Mutating a minibinder against an Alteromonadales 8-oxo-dGTP diphosphatase

Target sequence: MKRVHVAAGIIINPEHKILLSRRLSHQHQGGKWEFPGGKVEQGETVSEALTRELEEEVNLTIFDCSLFETISFDYPDKQVLLEFMLVTDFSGNANGNEGQEIRWVEVQALNQYEFPAANQPIVTALMQQFS

Starting binder: NRAAEMLIAAAKRLFRRIRRMIRRIEDDEDRDDEAEEILREAYERRRVLYRLFRQFVRHERDGQEAAAAEVAVRMLKAMVESRRFLRRAQARLQ

Predicted complex (target, then binder):
């Protein structure tokens, strides 16, 4: 059974807005919003993978992260583990380095954005914890 | 400061080169043992570089000049070694 391990960043700025990235139109579920991140590669910790992905995708250098929530899926051919990490200590100006739209969104407005269904528990938890 | 900005920009250019090499190899489903060895080394070098880069940026932000300078030396050395790796890897993959 293959395992896919993903790190995603819940990046919160001092104004309590969360950084979202819009999936490109040619990608699976294109046009939906997501938390930036990517696969944890062989030999990386979650923190290392998140640092790399956020620098590459959104031009942010992070200095700390902590576990917010873990979500697991079992599909017939693979197991997917998603680790959502809180990030409040970072530098840089966010930019969609891969051409994707990015947006700082108020926590109370998260329910106005379309997310993949797998992310909905995270959106709900964020709105409950930070509002 | 200008020297730190130049080092950061140079590191980011190198990260993009390493990323392109990794994607090239990963996209080749018929890759041989030599390509797999190159891929493994590319992952390791990228990981080392990001670790040093993160430390450098933190020290610069926090005004820790001596610590930043020490990391910069290690970072520059790792960057030179990674550029040499990429040139060798490109030649081996042709």
């Amino acid at each position: 059974m293959k395992r896919v391990h993903v790190a995603a960043g819940i990046i919160i700025n001092p104004e309590h807005k969360i950084l979202l990235s819009r999936r490109l139109s040619h990608q699976h579920q294109g046009g939906k919003w997501e938390f930036p991140g990517g696969k944890v590669e062989q030999g990386e910790t979650v923190s290392e993978a998140l640092t790399r992905e956020l620098e590459e995708e959104v031009n942010l250098t992070i200095f700390d992260c902590s576990l917010f929530e873990t979500i697991s899926f079992d599909y017939p051919d693979k197991q997917v583990l998603l680790e959502f990490m809180l990030v409040t200590d970072f530098s840089g100006n966010a930019n969609g380095n891969e051409g994707q739209e990015i947006r700082w969104v108020e926590v109370q407005a998260l329910n106005q954005y379309e997310f993949p269904a797998a992310n909905q528990p995270i959106v709900t938890a964020l709105m409950q914890q930070f509002s | 400061n200008r020297a730190a900005e130049m080092l950061i920009a140079a590191a980011k250019r190198l990260f993009r080169r390493i990323r392109r090499m990794i994607r090239r190899i990963e996209d080749d489903e018929d890759r041989d043992d030599e390509a797999e060895e190159i891929l493994r080394e590319a992952y390791e070098r990228r990981r080392v570089l990001y670790r040093l880069f993160r430390q450098f940026v933190r020290h610069e932000r926090d005004g820790q000049e001596a610590a930043a300078a020490e990391v910069a030396v290690r970072m520059l050395k790792a960057m030179v070694e990674s550029r040499r790796f990429l040139r060798r890897a490109q030649a081996r993959l042709q």

The site on the diphosphatase is rich in acidic residues. A target helix presents Glu48, Thr51, Arg52, Glu55 and Glu56, and the surrounding loops add Glu41, Glu44, Thr61, Phe63, Asp89, Ser91 and Glu98, among others. The 94-residue binder meets it with its first two helices. Every structure and binding verdict here is computed, with no experimental measurement behind it. Each candidate mutates the running best, initially the starting binder, and is compared with it.

The first candidate changes Phe53 to Ser in the binder's second helix, where the ring packs on target Glu55. By the model, it is far less likely to bind. No reliable pose emerges, probably because a small hydroxyl side chain cannot replace the ring's broad packing surface.

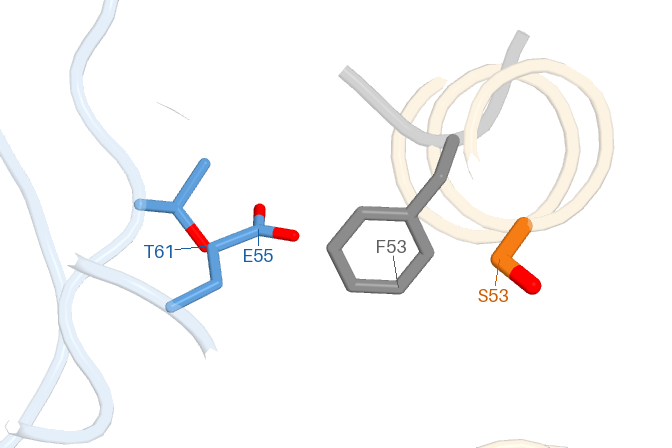
Phe53 to Ser near target Glu55 and Thr61, with the old side chain gray, the new one orange and target residues blue. In every panel, a dashed line is a polar contact in that particular model; the discussion ignores those that don't recur across predictions.

Next come Arg58 to Met and Arg61 to Met. Both arginines rest on target Phe63; Arg58 also hydrogen-bonds to its backbone, and Arg61 forms a salt bridge with target Asp89. The predicted chance of binding falls sharply, and the placement becomes uncertain. Methionine cannot reproduce those polar contacts, though either mutation could be responsible.

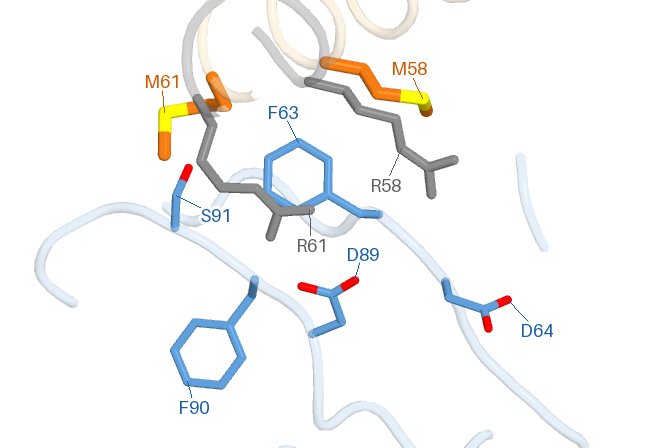
Arg58 to Met and Arg61 to Met near target Phe63 and Asp89.

Arg19 to Glu reverses a charge on the first helix, where the arginine packs on target Glu56 and pairs with it and Glu98. The model finds binding much less likely and cannot settle on a pose. An acid facing these carboxylates presumably turns attraction into repulsion.

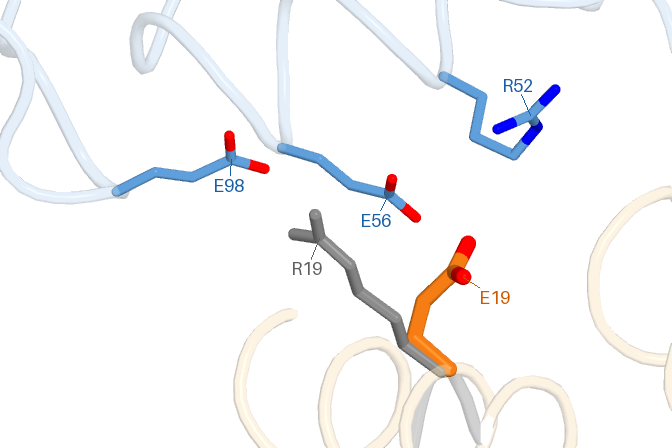
Arg19 to Glu, overlaid on the earlier pose, with target Glu56 and Glu98.

Another candidate takes that same bridging Arg19 to Lys, along with Lys77 to Arg on the third helix, which has no steady target contact. It is more likely to bind, by the model, and becomes the running best. Lys19 keeps both salt bridges, Arg77 stays off the interface, and binder Arg47 gains a bridge to target Glu48. Lysine seems to supply the needed charge, but neither mutation can be credited alone.

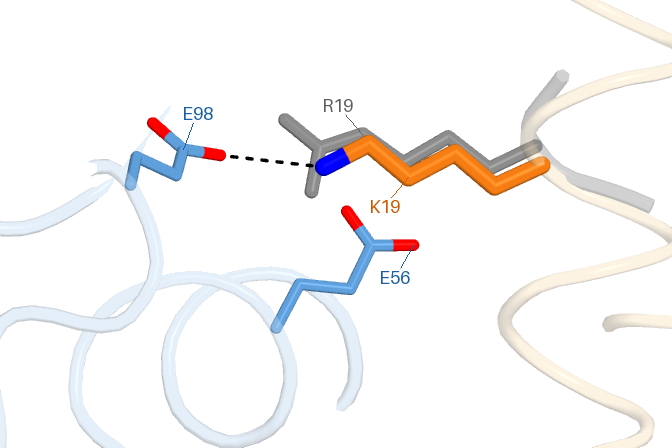
Arg19 to Lys beside target Glu56 and Glu98.

Glu26 to Gln alters a first-helix acid lying close to target Glu41. Modelled binding becomes more likely, so this mutation is carried forward. Gln26 only grazes Glu41, which suggests the benefit comes from removing repulsion while keeping a similar shape.

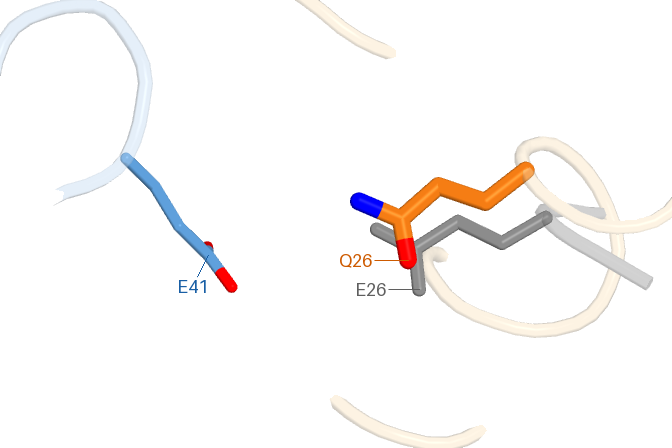
Glu26 to Gln beside target Glu41.

Lys19 to Val is then combined with Arg54 to Leu. The lysine bridges to target Glu56, while the second-helix arginine hydrogen-bonds to target Ser47 and Thr51 and packs on Phe63. This pair is far less likely to bind in the model, with no dependable pose. Losing the charge at 19 is a plausible cause, though Leu54 may contribute.

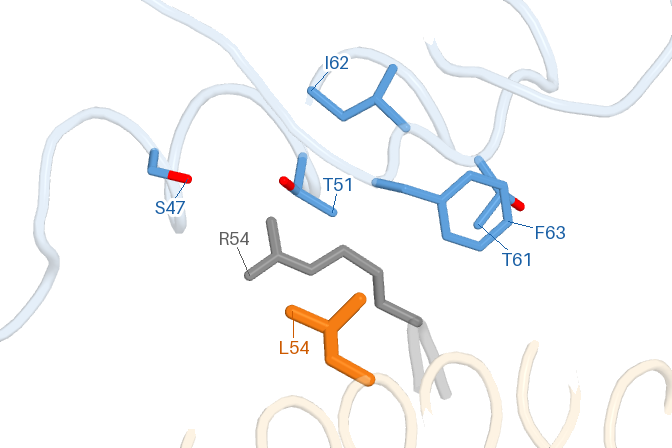
Arg54 to Leu near target Ser47, Thr51 and Phe63.

The next candidate pairs Arg40 to Ser, at a second-helix position without steady target contact, with Arg61 to Glu, whose arginine touches target Phe63 and Asp89. The model rates it more likely to bind, and both mutations join the running best. Glu61 packs on target Ser91 and hydrogen-bonds to it, while Ser40 just brushes target Gln42. Position 61 can apparently switch partners, although the source of the gain is unresolved.

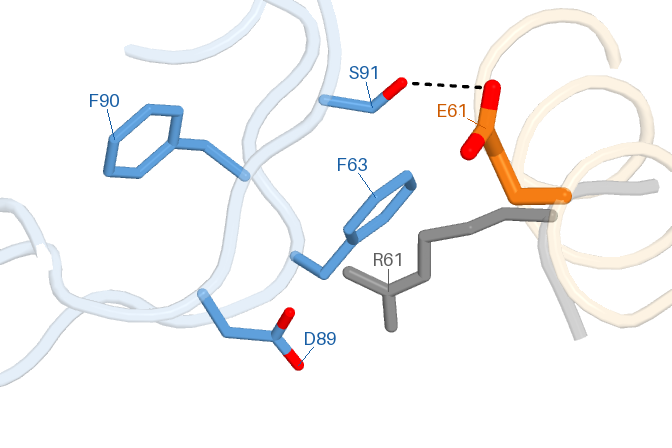
Arg61 to Glu near target Phe63, Asp89 and Ser91.

Arg47 to Gln comes with Arg54 to His. Arg47 hydrogen-bonds to the backbone of target Gly43 and pairs with Glu48; Arg54 hydrogen-bonds to target Thr51 and packs on Thr61 and Phe63. Binding is predicted to be much less likely, and no convincing complex forms. Neutral glutamine cannot keep the Glu48 salt bridge, which may explain it, but histidine could also fit poorly.

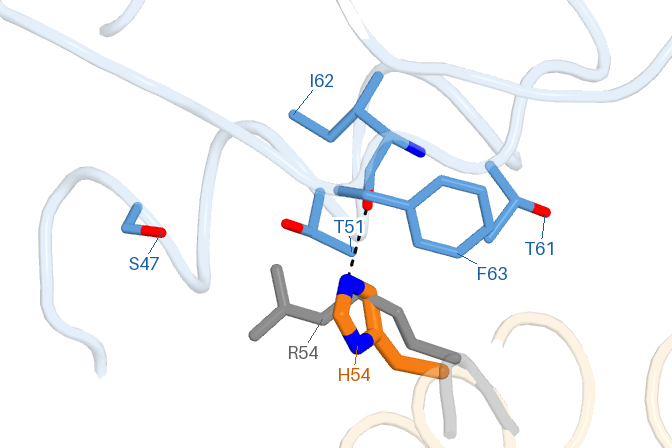
Arg54 to His near target Thr51, Thr61 and Phe63.

Arg54 to Pro replaces the same arginine, with its contacts to target Thr51, Thr61 and Phe63, on its own. By the model this candidate is more likely to bind, making it the running best. Pro54 gives up the hydrogen bond but still packs on Thr61 and Phe63. Binder Phe53 now reaches target Thr61 too, and Lys19 regains a bridge to target Glu98. Proline usually strains a helix, but here its compact ring may let the surfaces sit closer. Since Arg54 is dispensable, the earlier losses with Leu and His could stem from their shapes or their companion mutations.

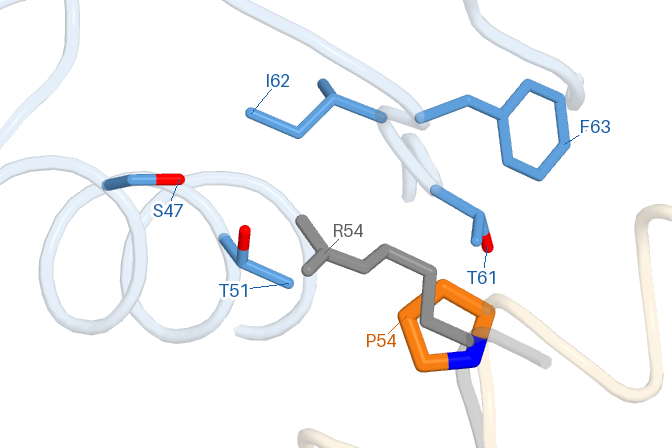
Arg54 to Pro near target Thr61 and Phe63.

Phe53 to Val swaps the ring that now packs on target Glu55 and Thr61 for a branched side chain. The modelled likelihood of binding drops steeply. Val53 holds no steady contact, and new contacts from binder Tyr50 to target Glu56 do not compensate. Valine is hydrophobic but probably too short.

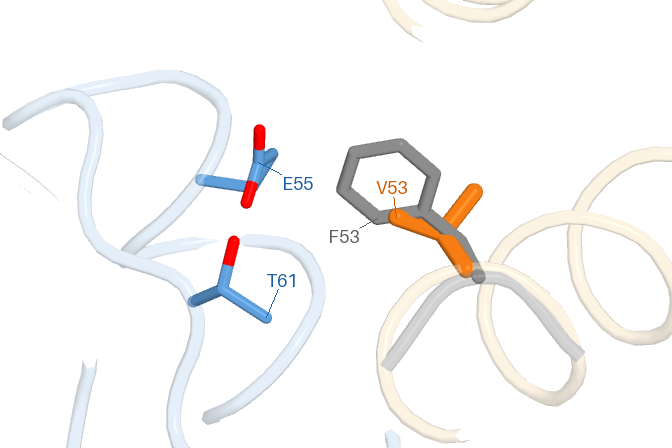
Phe53 to Val near target Glu55 and Thr61.

Lys19 to Ile and Arg58 to Gln change residues that bridge to target Glu56 and Glu98, and to target Asp89, respectively. Arg58 also packs on Phe63. The model makes this candidate far less likely to bind and gives it no trustworthy pose. Lost charge pairing at both ends of the site is the likely reason, with each mutation's share unknown.

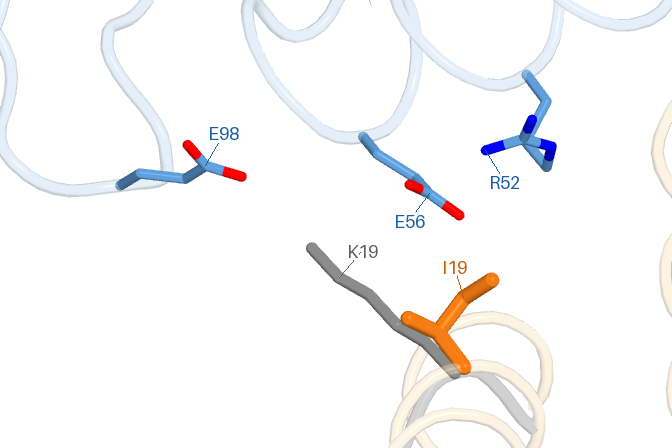
Lys19 to Ile, overlaid on the earlier pose, with target Glu56 and Glu98.

Tyr43 to Leu affects a second-helix residue that only skims target Glu41. Predicted binding is much less likely. Leu43 has no steady target contact, but losing so faint a touch does not explain so large a drop.

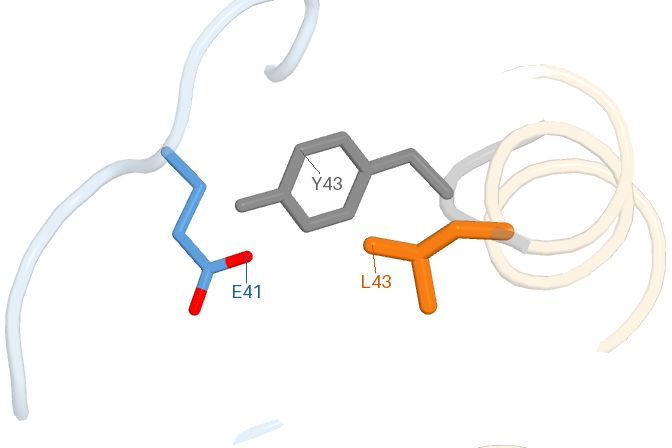
Tyr43 to Leu near target Glu41.

Phe53 to Arg puts a positive charge where the ring meets target Glu55 and Thr61. This is far less likely to bind, according to the model. Arg53 does bridge to Glu55 and hydrogen-bond to Thr61, but binder Lys12 loses its hydrogen bond to target Asn59, and Lys19 its bridge to Glu98. Together with Ser and Val, this suggests the position needs the ring's bulk and shape.

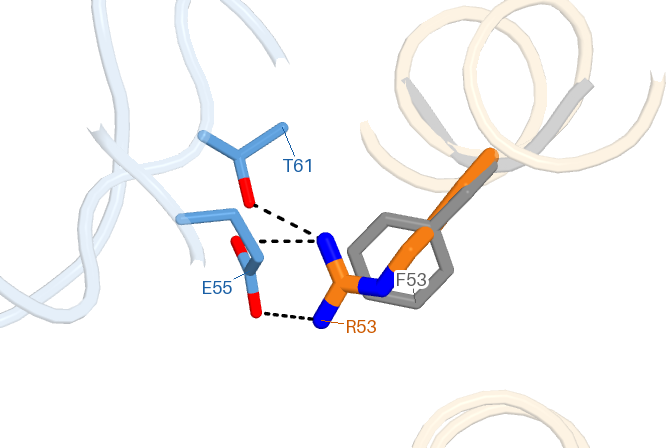
Phe53 to Arg near target Glu55 and Thr61.

The binder's own Glu44, on the second helix and without steady target contact, is changed next: Glu44 to Arg. The model judges binding much less likely. Arg44 finds no partner either, yet the interface shifts. Binder Ile8 and Lys12 pack on target Glu55, while Lys19 loses its Glu98 bridge and Arg46 its bridge to target Glu44. The effect looks indirect, perhaps from extra positive charge on an arginine-rich helix.

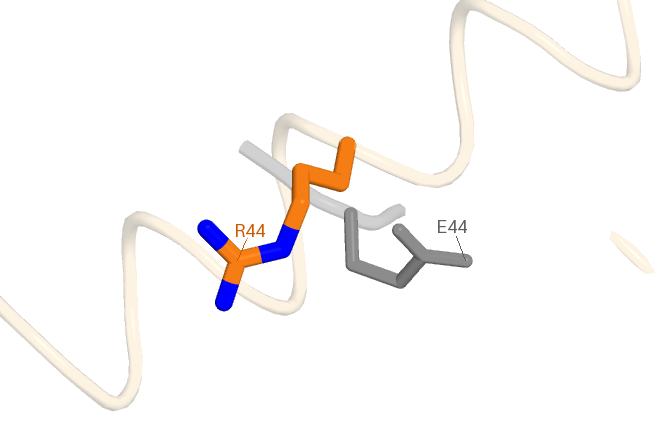
Binder Glu44 to Arg, with the old binder overlaid on the new pose and no target residue close enough to draw.

Gln94 to Asn shortens the binder's C-terminal residue, which has no steady contact with the target. The model finds binding about equally likely, and the running best stands. Asn94 also stays clear of the interface.

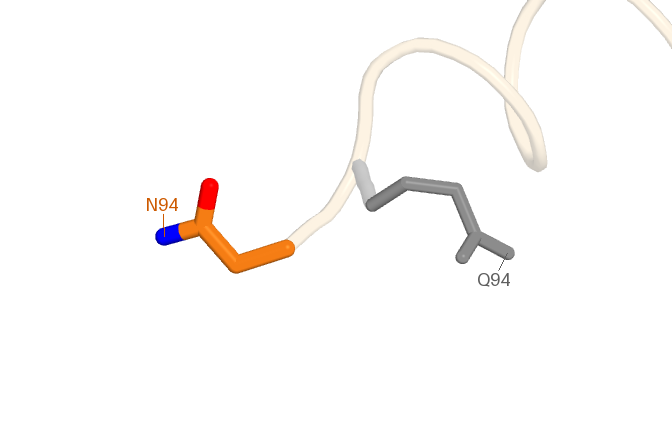
Gln94 to Asn, with no target residue close enough to draw.

Tyr43 to His is tried with Glu61 to Arg. The tyrosine lightly touches target Glu41, and the glutamate hydrogen-bonds to target Ser91. The predicted chance of binding hardly moves, so neither is kept. His43 packs on Glu41, and Arg61 returns to target Phe63 and Asp89. Both charges seem workable at 61, unless the mutations offset each other.

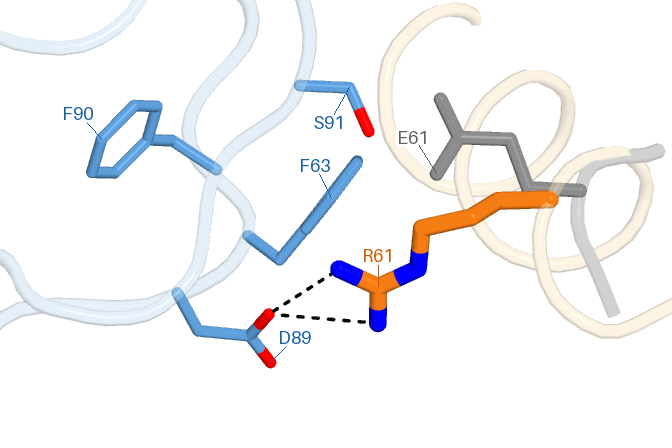
Glu61 to Arg near target Phe63, Asp89 and Ser91.

Arg46 to Gln is also tried with Glu61 to Arg, again replacing the partner of target Ser91. Arg46 bridges to target Glu41 and Glu44 and packs on target Arg52 despite their like charges. By the model, this candidate is far less likely to bind, and its pose is unreliable. Because Arg61 is tolerated elsewhere, suspicion falls on the lost Arg46 salt bridges.

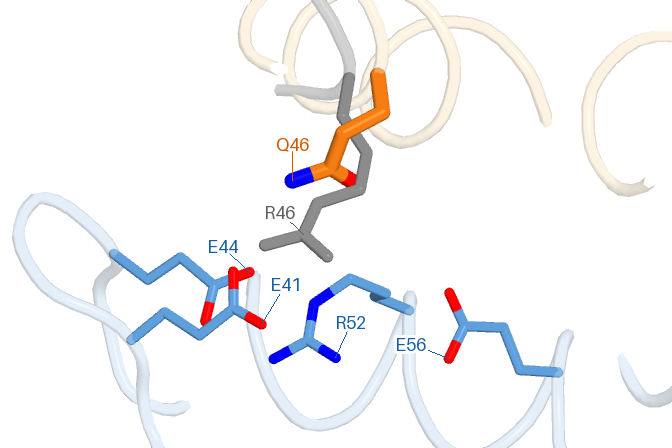
Arg46 to Gln near target Glu41, Glu44 and Arg52.

Asn1 to Ser changes the binder's N-terminus, which makes no steady target contact. Binding is no more or less likely to any clear degree in the model, and the mutation is not kept. Ser1 likewise has no partner.

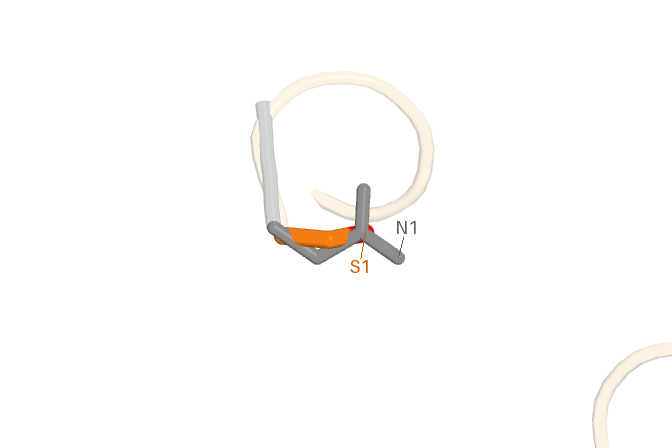
Asn1 to Ser, with no target residue close enough to draw.

The best design overall carries Arg19 to Lys, Glu26 to Gln, Arg40 to Ser, Arg54 to Pro, Arg61 to Glu and Lys77 to Arg. By the model it is far more likely to bind than the start, with a confidently predicted interface.

Final binder: NRAAEMLIAAAKRLFRRIKRMIRRIQDDEDRDDEAEEILSEAYERRRVLYRLFPQFVRHEEDGQEAAAAEVAVRMLRAMVESRRFLRRAQARLQ

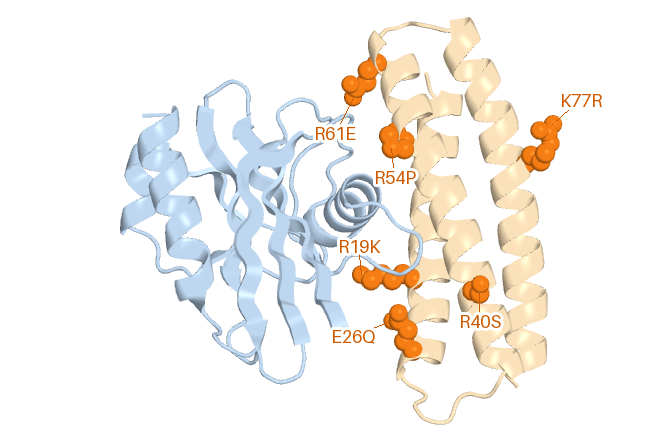
The final complex, with the target pale blue, the binder pale orange and side chains that differ from the start as orange spheres.

For this target, the predictions favor positive side chains placed at specific acids: binder Lys19 at Glu56 and Glu98, Arg46 at Glu41 and Glu44, Arg47 at Glu48, and Arg58 at Asp89. Support for the arginines comes from paired mutations, so it is less certain. Binder Lys12 and Arg51 also bridge to target Glu55 and Glu48, but are never varied.

The modelled packing centers on binder Tyr50, Phe53, Pro54 and Val57, lying across target Arg52, Glu55, Thr61 and Phe63. Position 53 favors phenylalanine, 54 a compact proline and 26 a neutral amide, while 61 accepts Glu or Arg. The predictions argue against an acid at 19 or 26, neutralizing the bridging residues, leucine at 43, and assuming that any added arginine suits an acidic site, as binder positions 44 and 53 show.